Designing a minibinder for a bacterial aldo/keto reductase

How does a small helical protein cover a surface where oily aromatic rings, charged side chains and exposed backbone sit side by side? Burying the rings usually pays, while burying a charge without a partner usually costs. That is the problem at this loop-rich site on an aldo/keto reductase from Pseudomonadota.

The target sequence: MQYTQLGNTGLVVSRLALGGSTFTSGDTSLGAFYKVGPELVDELVGMALDAGVTYFDTADVYASGQSEELLGAALKPHRDRIVLSTKVGNRGAGNREILHSGLSRRHVLWSVDQSLRRLGTDWIDVLIVHRTDPFTPLEEQLEALDAVVRAGKVRYLAYSNWPAWVAATALGMQKAMGLARFTHGQMYYSLLGRDVERDTLPMMAHHALGMTVWSPLAYGFLAGKYSSEDMKRDDNRFANFDWLRFDREQAFALLPIMEEIAARAGCSMAQLAIAWLLGRRGVDAVLLGATKAHQLADNLGAVAVSLSDEDRARLDQATGIAPLYPSSDWVEEDGLVAKRLGEQRK

The starting binder, 88 residues in four helices: MTEDEKELEMLKELLEEFKKIYKEYQELVKEVDPNDDEGYEKIYKLKNKLSVMIKILMIDGGQVDGGLDVLSELFSVMDRSFFYQLMP

Here is the predicted structure of the unmutated complex.
């Protein structure tokens, strides 16, 4: 297992993390194959711990809090040896209570207390703002987050799914107001989801923010097993795959390139996709979602995968994102300014 | 049956169960009275169950031979807006 500091903090995390978005103690009508219940959660947590995973992630809205309860129970014997994150600010499925959603001071304080109770712990290592709240003034949101840190209930703050300008504005306000700052962002990033490279990653580098990654397999697409015939089909069978926020033609053109590289590297397609992320500048940790022990075991093997510079360049060229104004990687053609600054800075 | 064939069959069964529950959810949402707290509690339970089922279908659908066809069908029976409420 590999380890790093989370952003510009002293908090050490494993570079792979276990996410609890599928954990539920709910209706048994789905059968054992179609739920990740208490017994499977214990097995997945045990497997992750044995592999050296120290970072575990959930959210208040996952299965209406069942994920927090299951993960908290499984981690209780290990609480002092792991990093535990959860989230606030997403409106739960079917939730009609306007006081118990978003990022108002009232809801943030209430939700953190509910999360501590469900997790069965006195503190959360990382509290993540799950998404934007367009109704609550940003100052109120940031003051509420600072309050739960000052109360000793939360150690570190992160955001998720924010535009870079909102995150940068919040960082500026936290500094100006003397509040606990965001230390990292949890963002979508994959071989087919590289939009964070336009503005988010440059902003994070500038502010020394870390990044943790959700959906490393592009909603599972990159782990898929395909026939050569499937990769060449142009029928309407996969028309709705644009819902996965990627170019369908680029996605299917990528798969044979990945198969060739994975075969040469002696790894699975899933392991290749995760290993590519682990080598990206600015990525601290990759969140793993699993519904079966063998999926998690395979994904955990990604830390042992080594990509050559040539293979990484082939993947980068196959998955490049279109430039959008005003996001650009401007570089001086002659390097004149950089060279002159280097010669004078002695 | 191979392990992949067993997993694909389970994934297809999960999709069929998703379709039944999603139809029930849509009908309840369409007809629920604003003052029917019990009706909204049922909608909430169904939506939560559907959320978990989508996450399992997404994770497994990419890891099983033939699973992409199951995902294609999932997207054909579900509203795009409902999907984006659950997958930020």
């Amino acid at each position: 297992m590999q380890y790093t500091q989370l952003g510009n903090t002293g908090l050490v995390v494993s570079r792979l993390a276990l996410g609890g978005s599928t954990f539920t103690s709910g209706d048994t009508s789905l059968g054992a194959f179609y739920k990740v219940g208490p017994e499977l959660v214990d097995e997945l947590v045990g497997m992750a711990l044995d592999a050296g995973v120290t970072y575990f992630d959930t959210a208040d809205v996952y299965a209406s809090g069942q994920s927090e309860e299951l993960l908290g129970a499984a981690l209780k014997p290990h609480r002092d040896r792991i990093v535990l994150s959860t989230k606030v600010g997403n409106r739960g499925a079917g939730n009609r209570e306007i006081l118990h959603s978003g990022l108002s001071r009232r809801h943030v304080l209430w939700s953190v207390d509910q999360s501590l109770r469900r997790l069965g712990t006195d503190w959360i290592d990382v509290l993540i703002v799950h998404r934007t709240d367009p109704f609550t003034p940003l100052e109120e949101q940031l003051e509420a987050l600072d309050a739960v840190v000052r109360a000793g209930k939360v150690r570190y703050l992160a955001y998720s799914n924010w535009p870079a300008w909102v995150a940068a504005t919040a960082l500026g306000m936290q500094k100006a107001m003397g509040l606990a700052r965001f230390t990292h962002g949890q963002m979508y990033y994959s071989l087919l989801g590289r939009d964070v490279e336009r503005d988010t990653l440059p902003m994070m580098a500038h502010h020394a923010l870390g990044m943790t990654v959700w959906s490393p397999l592009a909603y599972g697409f990159l782990a898929g097993k395909y026939s050569s015939e499937d990769m060449k089909r142009d029928d309407n069978r996969f028309a709705n795959f644009d819902w996965l926020r990627f170019d369908r033609e680029q996605a299917f053109a990528l798969l044979p390139i990945m198969e060739e590289i994975a075969a040469r590297a002696g790894c699975s397609m899933a392991q290749l996709a995760i290993a590519w992320l682990l080598g990206r500048r600015g990525v601290d940790a990759v969140l793993l979602g699993a519904t079966k022990a063998h999926q998690l075991a395979d994904n955990l093997g990604a830390v042992a995968v080594s990509l050559s510079d040539e293979d990484r360049a082939r993947l980068d060229q196959a998955t490049g994102i279109a430039p959008l104004y005003p996001s650009s990687d401007w570089v001086e053609e002659d390097g004149l300014v950089a060279k002159r600054l280097g010669e004078q800075r002695k | 049956m191979t392990e992949d064939e067993k997993e694909l069959e389970m994934l297809k069964e999960l999709l069929e169960e998703f379709k039944k529950i999603y139809k029930e959810y849509q009908e309840l949402v369409k007809e629920v009275d604003p003052n029917d707290d019990e009706g909204y509690e049922k909608i909430y339970k169904l939506k939560n169950k559907l959320s978990v089922m989508i996450k399992i279908l997404m994770i497994d659908g990419g890891q099983v031979d033939g699973g992409l066809d199951v995902l294609s069908e999932l997207f054909s029976v579900m509203d795009r807006s409902f999907f984006y409420q659950l997958m930020p």

Every structure and binding effect described here is predicted by computer, not measured. Each candidate is made from, and compared with, the best design so far, and its mutations carry forward only if it does better.

What happens with Q63K, L68E and F75L? Predicted binding is weaker. The candidate cannot be placed reliably on the target, so only the old contacts offer clues. Binder Leu68, in helix 3, lay among the target's Phe221, Tyr226, Phe238 and Phe241. A carboxylate would probably suit those rings badly, though the other two mutations also alter interface residues.

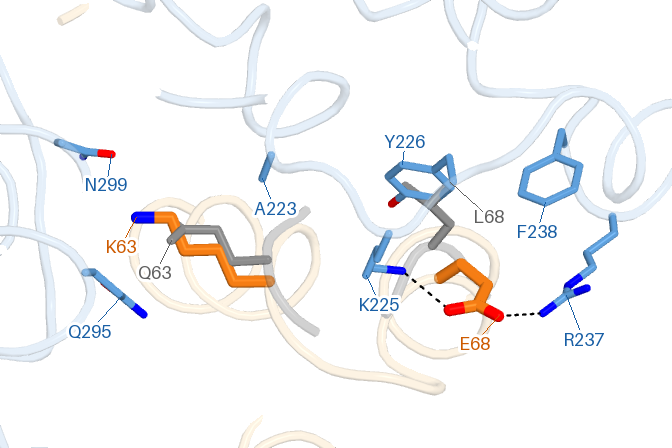
L68E and Q63K near target Tyr226, Phe238 and Gln295, with old side chains gray, new ones orange and target residues blue. In every panel, a dashed line is a polar contact in that particular model; some don't hold up in repeat predictions, and the text doesn't count them.

How do I59M and Q63K fare? They make a better predicted binder and are kept. In helix 2, Met59 retains isoleucine's contacts with target Gly289 and Thr291 and adds Ala290, perhaps because a flexible, unbranched chain follows this loop more closely. Lys63 only grazes the target's Ala223 and Gln295, where glutamine had rested. Methionine is the more obvious explanation, but neither mutation is tested alone.

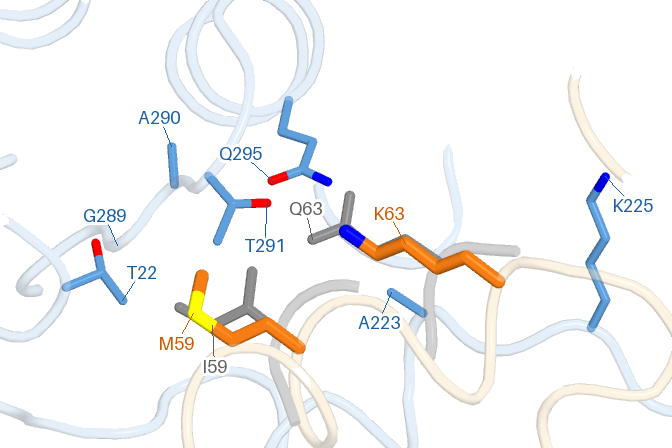
I59M and Q63K with target Gly289, Ala290, Thr291, Ala223 and Gln295.

What about E41W, K63Q and M87I? Predicted binding is reduced. Met87, in helix 4, lay against target Tyr219 and made a backbone hydrogen bond to target Arg131; the shorter, branched isoleucine does neither. That loss may outweigh Gln63's restored packing, while Trp41 finds no lasting partner.

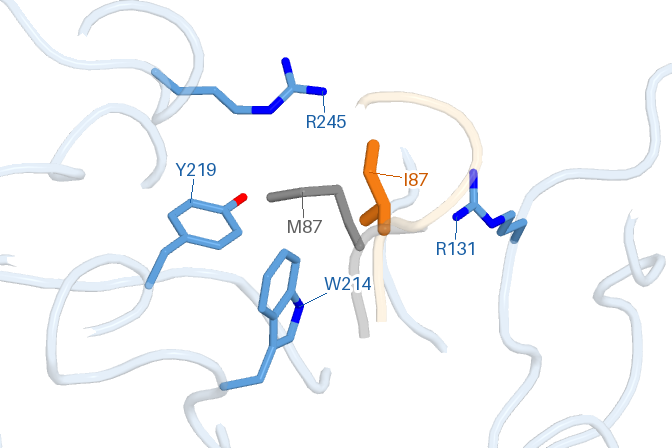
M87I with target Arg131, Trp214, Tyr219 and Arg245.

What comes of reversing two charges with E41K and R80E? The pair is computed to be unfavorable. Binder position 41 had little contact to lose, and position 80 touches target Trp243 either way. The contacts explain little, although glutamate may be less welcome than arginine beside that ring and the target's neighboring Asp242.

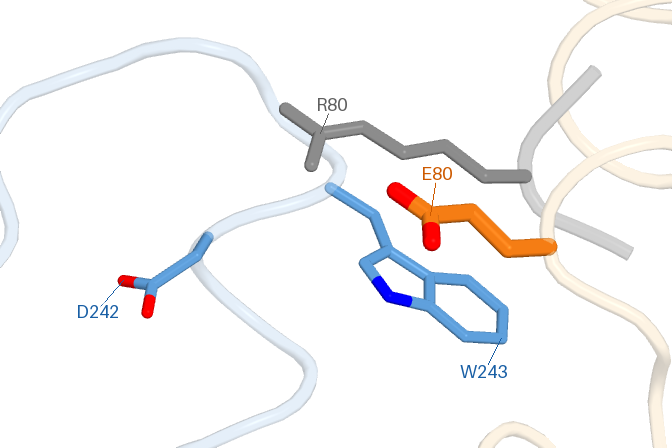
R80E beside target Asp242 and Trp243.

What do G62F, F75L and R80K do? Predicted binding is stronger, and all three carry forward. Gly62, in helix 2, offered only a backbone hydrogen bond to target Lys225. Phe62 keeps it and sets a ring among the target's Tyr219, Gly220, Phe221, Phe241 and Leu244. Filling this hydrophobic pocket plausibly drives the gain, though the other mutations may contribute. Leu75 and Lys80 both stay on target Trp243, and Leu75 adds a backbone hydrogen bond to target Asn240.

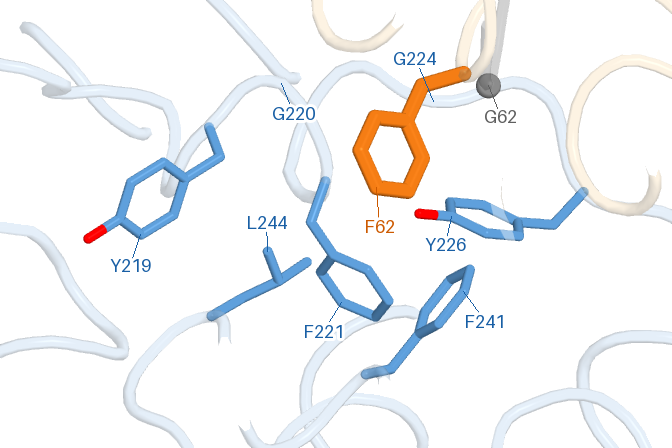
G62F among target Tyr219, Phe221, Tyr226, Phe241 and Leu244.

Where do E38W and K63L lead? Predicted binding is about the same, so neither is kept. Leu63 sits closer than lysine to target Ala223 and Gln295, while Trp38 still touches target Arg96 but gives up glutamate's salt bridge. A gain and a loss may cancel, or both may matter little.

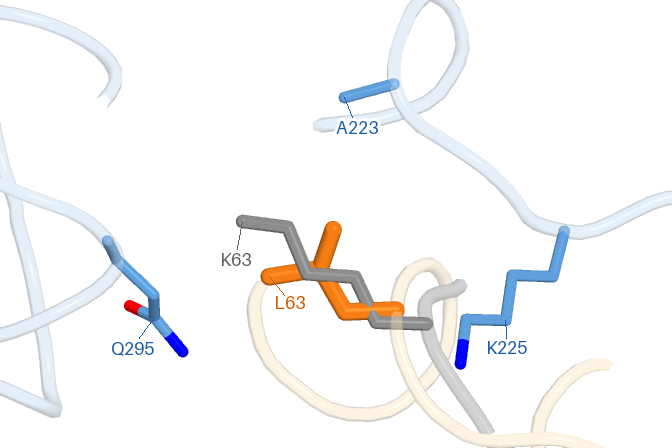
K63L beside target Ala223, Lys225 and Gln295.

How does the binder respond to Y44E and K63Q? Predicted binding is essentially unchanged, and the best design so far stands. In helix 2, position 44 trades tyrosine's contact with target Gly92 for a hydrogen bond to target Ser64, apparently an even exchange. Gln63, like the lysine it replaces, only skims the surface here.

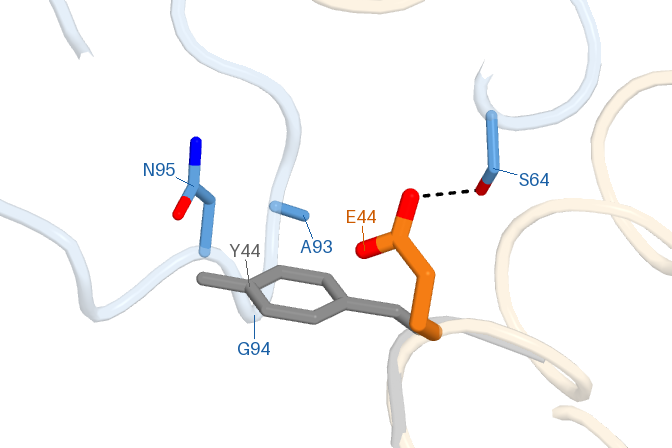
Y44E near target Ser64, Ala93 and Gly94, with the old binder laid onto the new pose.

What is the effect of E7S and Y40F? This candidate is a poorer predicted binder. Glu7, in helix 1, formed a salt bridge with target Lys292 that short, neutral serine cannot replace, and binder Asp60 loses its bridge to the same lysine. Position 40 loses only a faint contact with target Arg96, so the missing charge pairs seem the likelier cause.

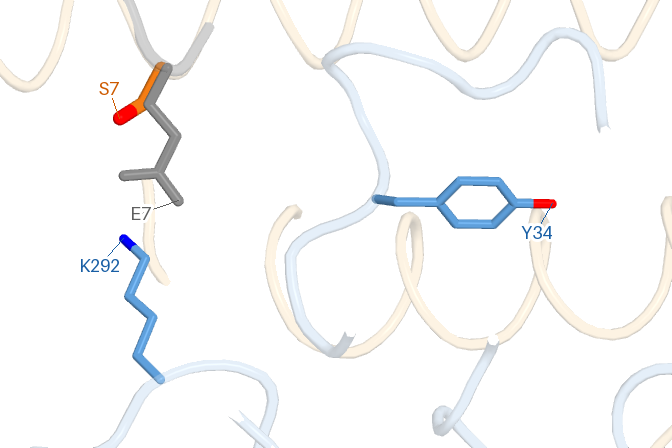
E7S with target Tyr34 and Lys292.

How about K63L, L71W and K80F? Predicted binding is much weaker. The local contacts do not show why: Leu63 packs as it did earlier, Trp71 adds target Leu244 to leucine's contact with Phe241, and Phe80 stays on target Trp243. Tryptophan may crowd the pocket shared with binder Phe62, or the charge at position 80 may be missed. Elsewhere, binder Glu38 loses its salt bridge to target Arg96.

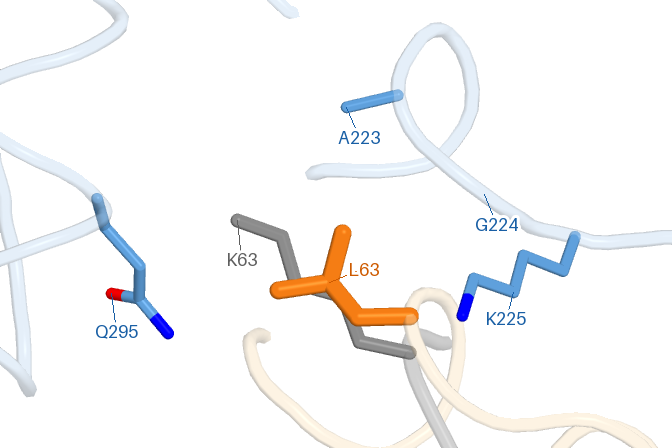
K63L with target Ala223, Gly224, Lys225 and Gln295.

What follows from E38Q, D69W and L75S? Together they are computed to be unfavorable. Two salt bridges disappear, from binder Glu38 to target Arg96 and from binder Asp69 to target Arg237. Ser75 hydrogen-bonds to the backbone of target Asn240 but offers Phe241 and Trp243 less nonpolar surface than leucine did. Any of these changes could contribute.

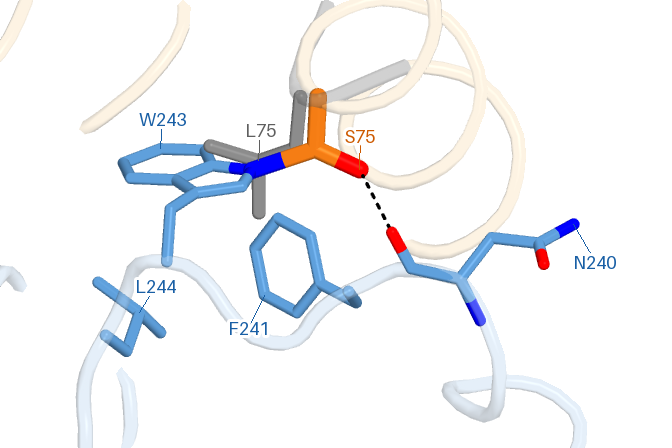
L75S beside target Asn240, Phe241, Trp243 and Leu244.

How do D4R and Q85H turn out? Predicted binding is reduced. Asp4, in helix 1, paired with target Lys225, and arginine puts a positive charge next to that lysine instead. Repulsion is the natural suspect, since binder position 85 only brushes target Arg131 with either side chain.

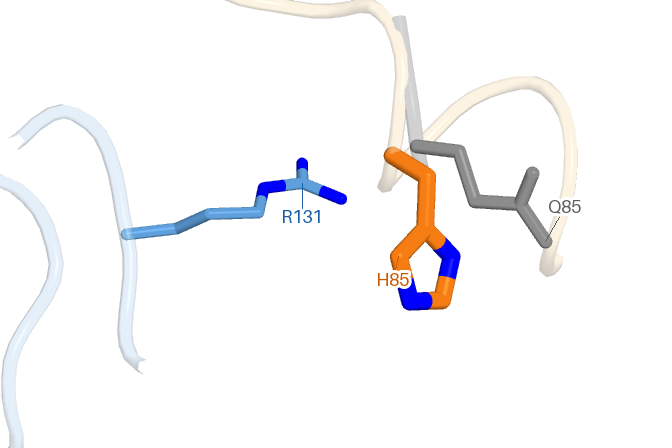
Q85H near target Arg131.

What do Y44A, D60E and M87L bring? They give a poorer predicted binder. Ala44 loses tyrosine's contact with target Gly92. Glu60 preserves aspartate's bonds to target Thr291, Lys292 and Gln295, and Leu87 preserves methionine's contacts with target Trp214 and Tyr219. Removing the tyrosine may be the cost, but a subtler misfit from either conservative mutation is also possible.

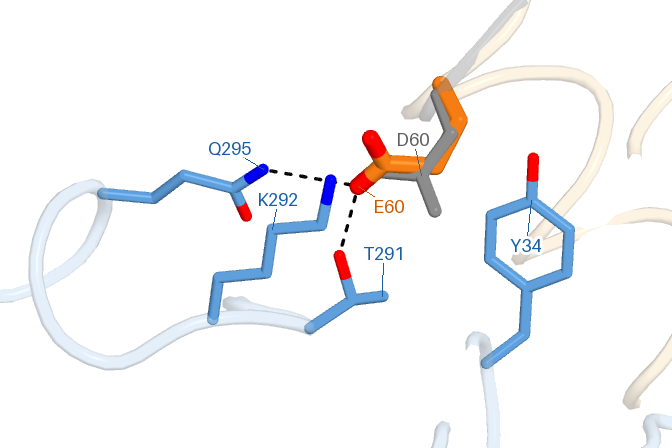
D60E with target Tyr34, Thr291, Lys292 and Gln295.

What happens with I54A and P88S? Predicted binding is improved, and both are kept. Binder position 54 has no consistent target contact before or after. At the binder's C-terminus, Pro88 lay on target Trp214 and made backbone hydrogen bonds to it and Asn161, whereas Ser88 only brushes the target around His130 and Arg131. These contacts do not explain the gain; a freer chain end or altered packing within the binder might.

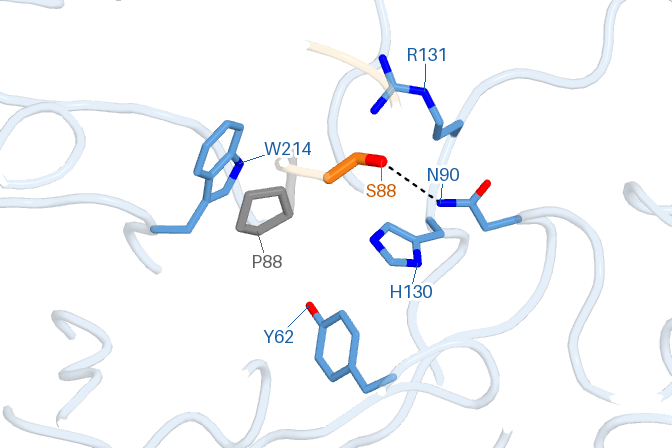
P88S with target Tyr62, Asn90, His130, Arg131 and Trp214.

What comes of D4E and E41D? Predicted binding holds roughly level, and neither is adopted. Glu4 maintains the salt bridge to target Lys225, while Asp41 makes closer contact with target Arg96 than glutamate did. With the charges preserved, side-chain length seems to matter little here.

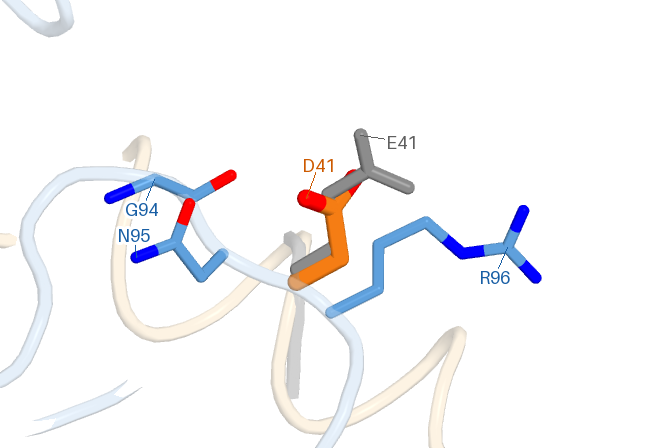
E41D beside target Gly94, Asn95 and Arg96.

The best design overall carries I54A, I59M, G62F, Q63K, F75L, R80K and P88S. It is a far better predicted binder than the starting design, and its interface is modelled with confidence.

Its sequence: MTEDEKELEMLKELLEEFKKIYKEYQELVKEVDPNDDEGYEKIYKLKNKLSVMAKILMMDGFKVDGGLDVLSELLSVMDKSFFYQLMS

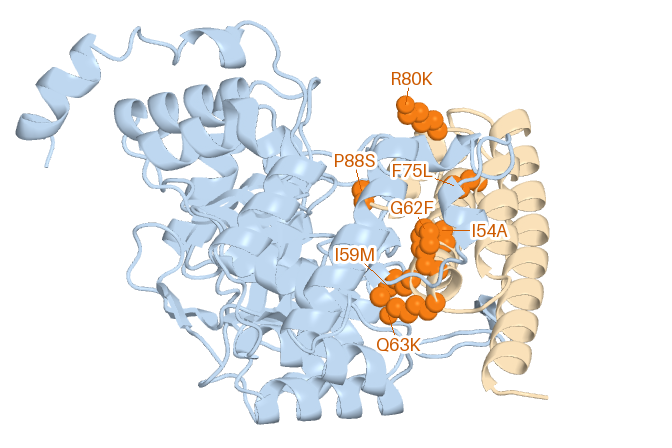
The whole final complex, target pale blue and binder pale orange, with side chains that differ from the start as orange spheres.

So what does this target want? The predictions favor a hydrophobic center, with binder Phe62, Leu68 and Leu71 against the aromatic cluster around target Phe241, and Met59 along the target loop from Gly289 to Thr291. Binder Leu75, Phe83 and Tyr84 gather around target Trp243, alongside a positive side chain at position 80.

Around that center, they favor acidic binder residues facing the target's positive charges: position 4 at Lys225, positions 7 and 60 at Lys292, and position 69 at Arg237. Binder position 63 shows no clear preference, and Ala54 with Ser88 is favored for reasons that remain unclear. Because the mutations come in groups, each single-position rule is an inference. With that caution, the predictions argue against removing or reversing those acidic charges, placing polar residues at binder positions 68 or 75, and adding bulky rings at 71 and 80 together.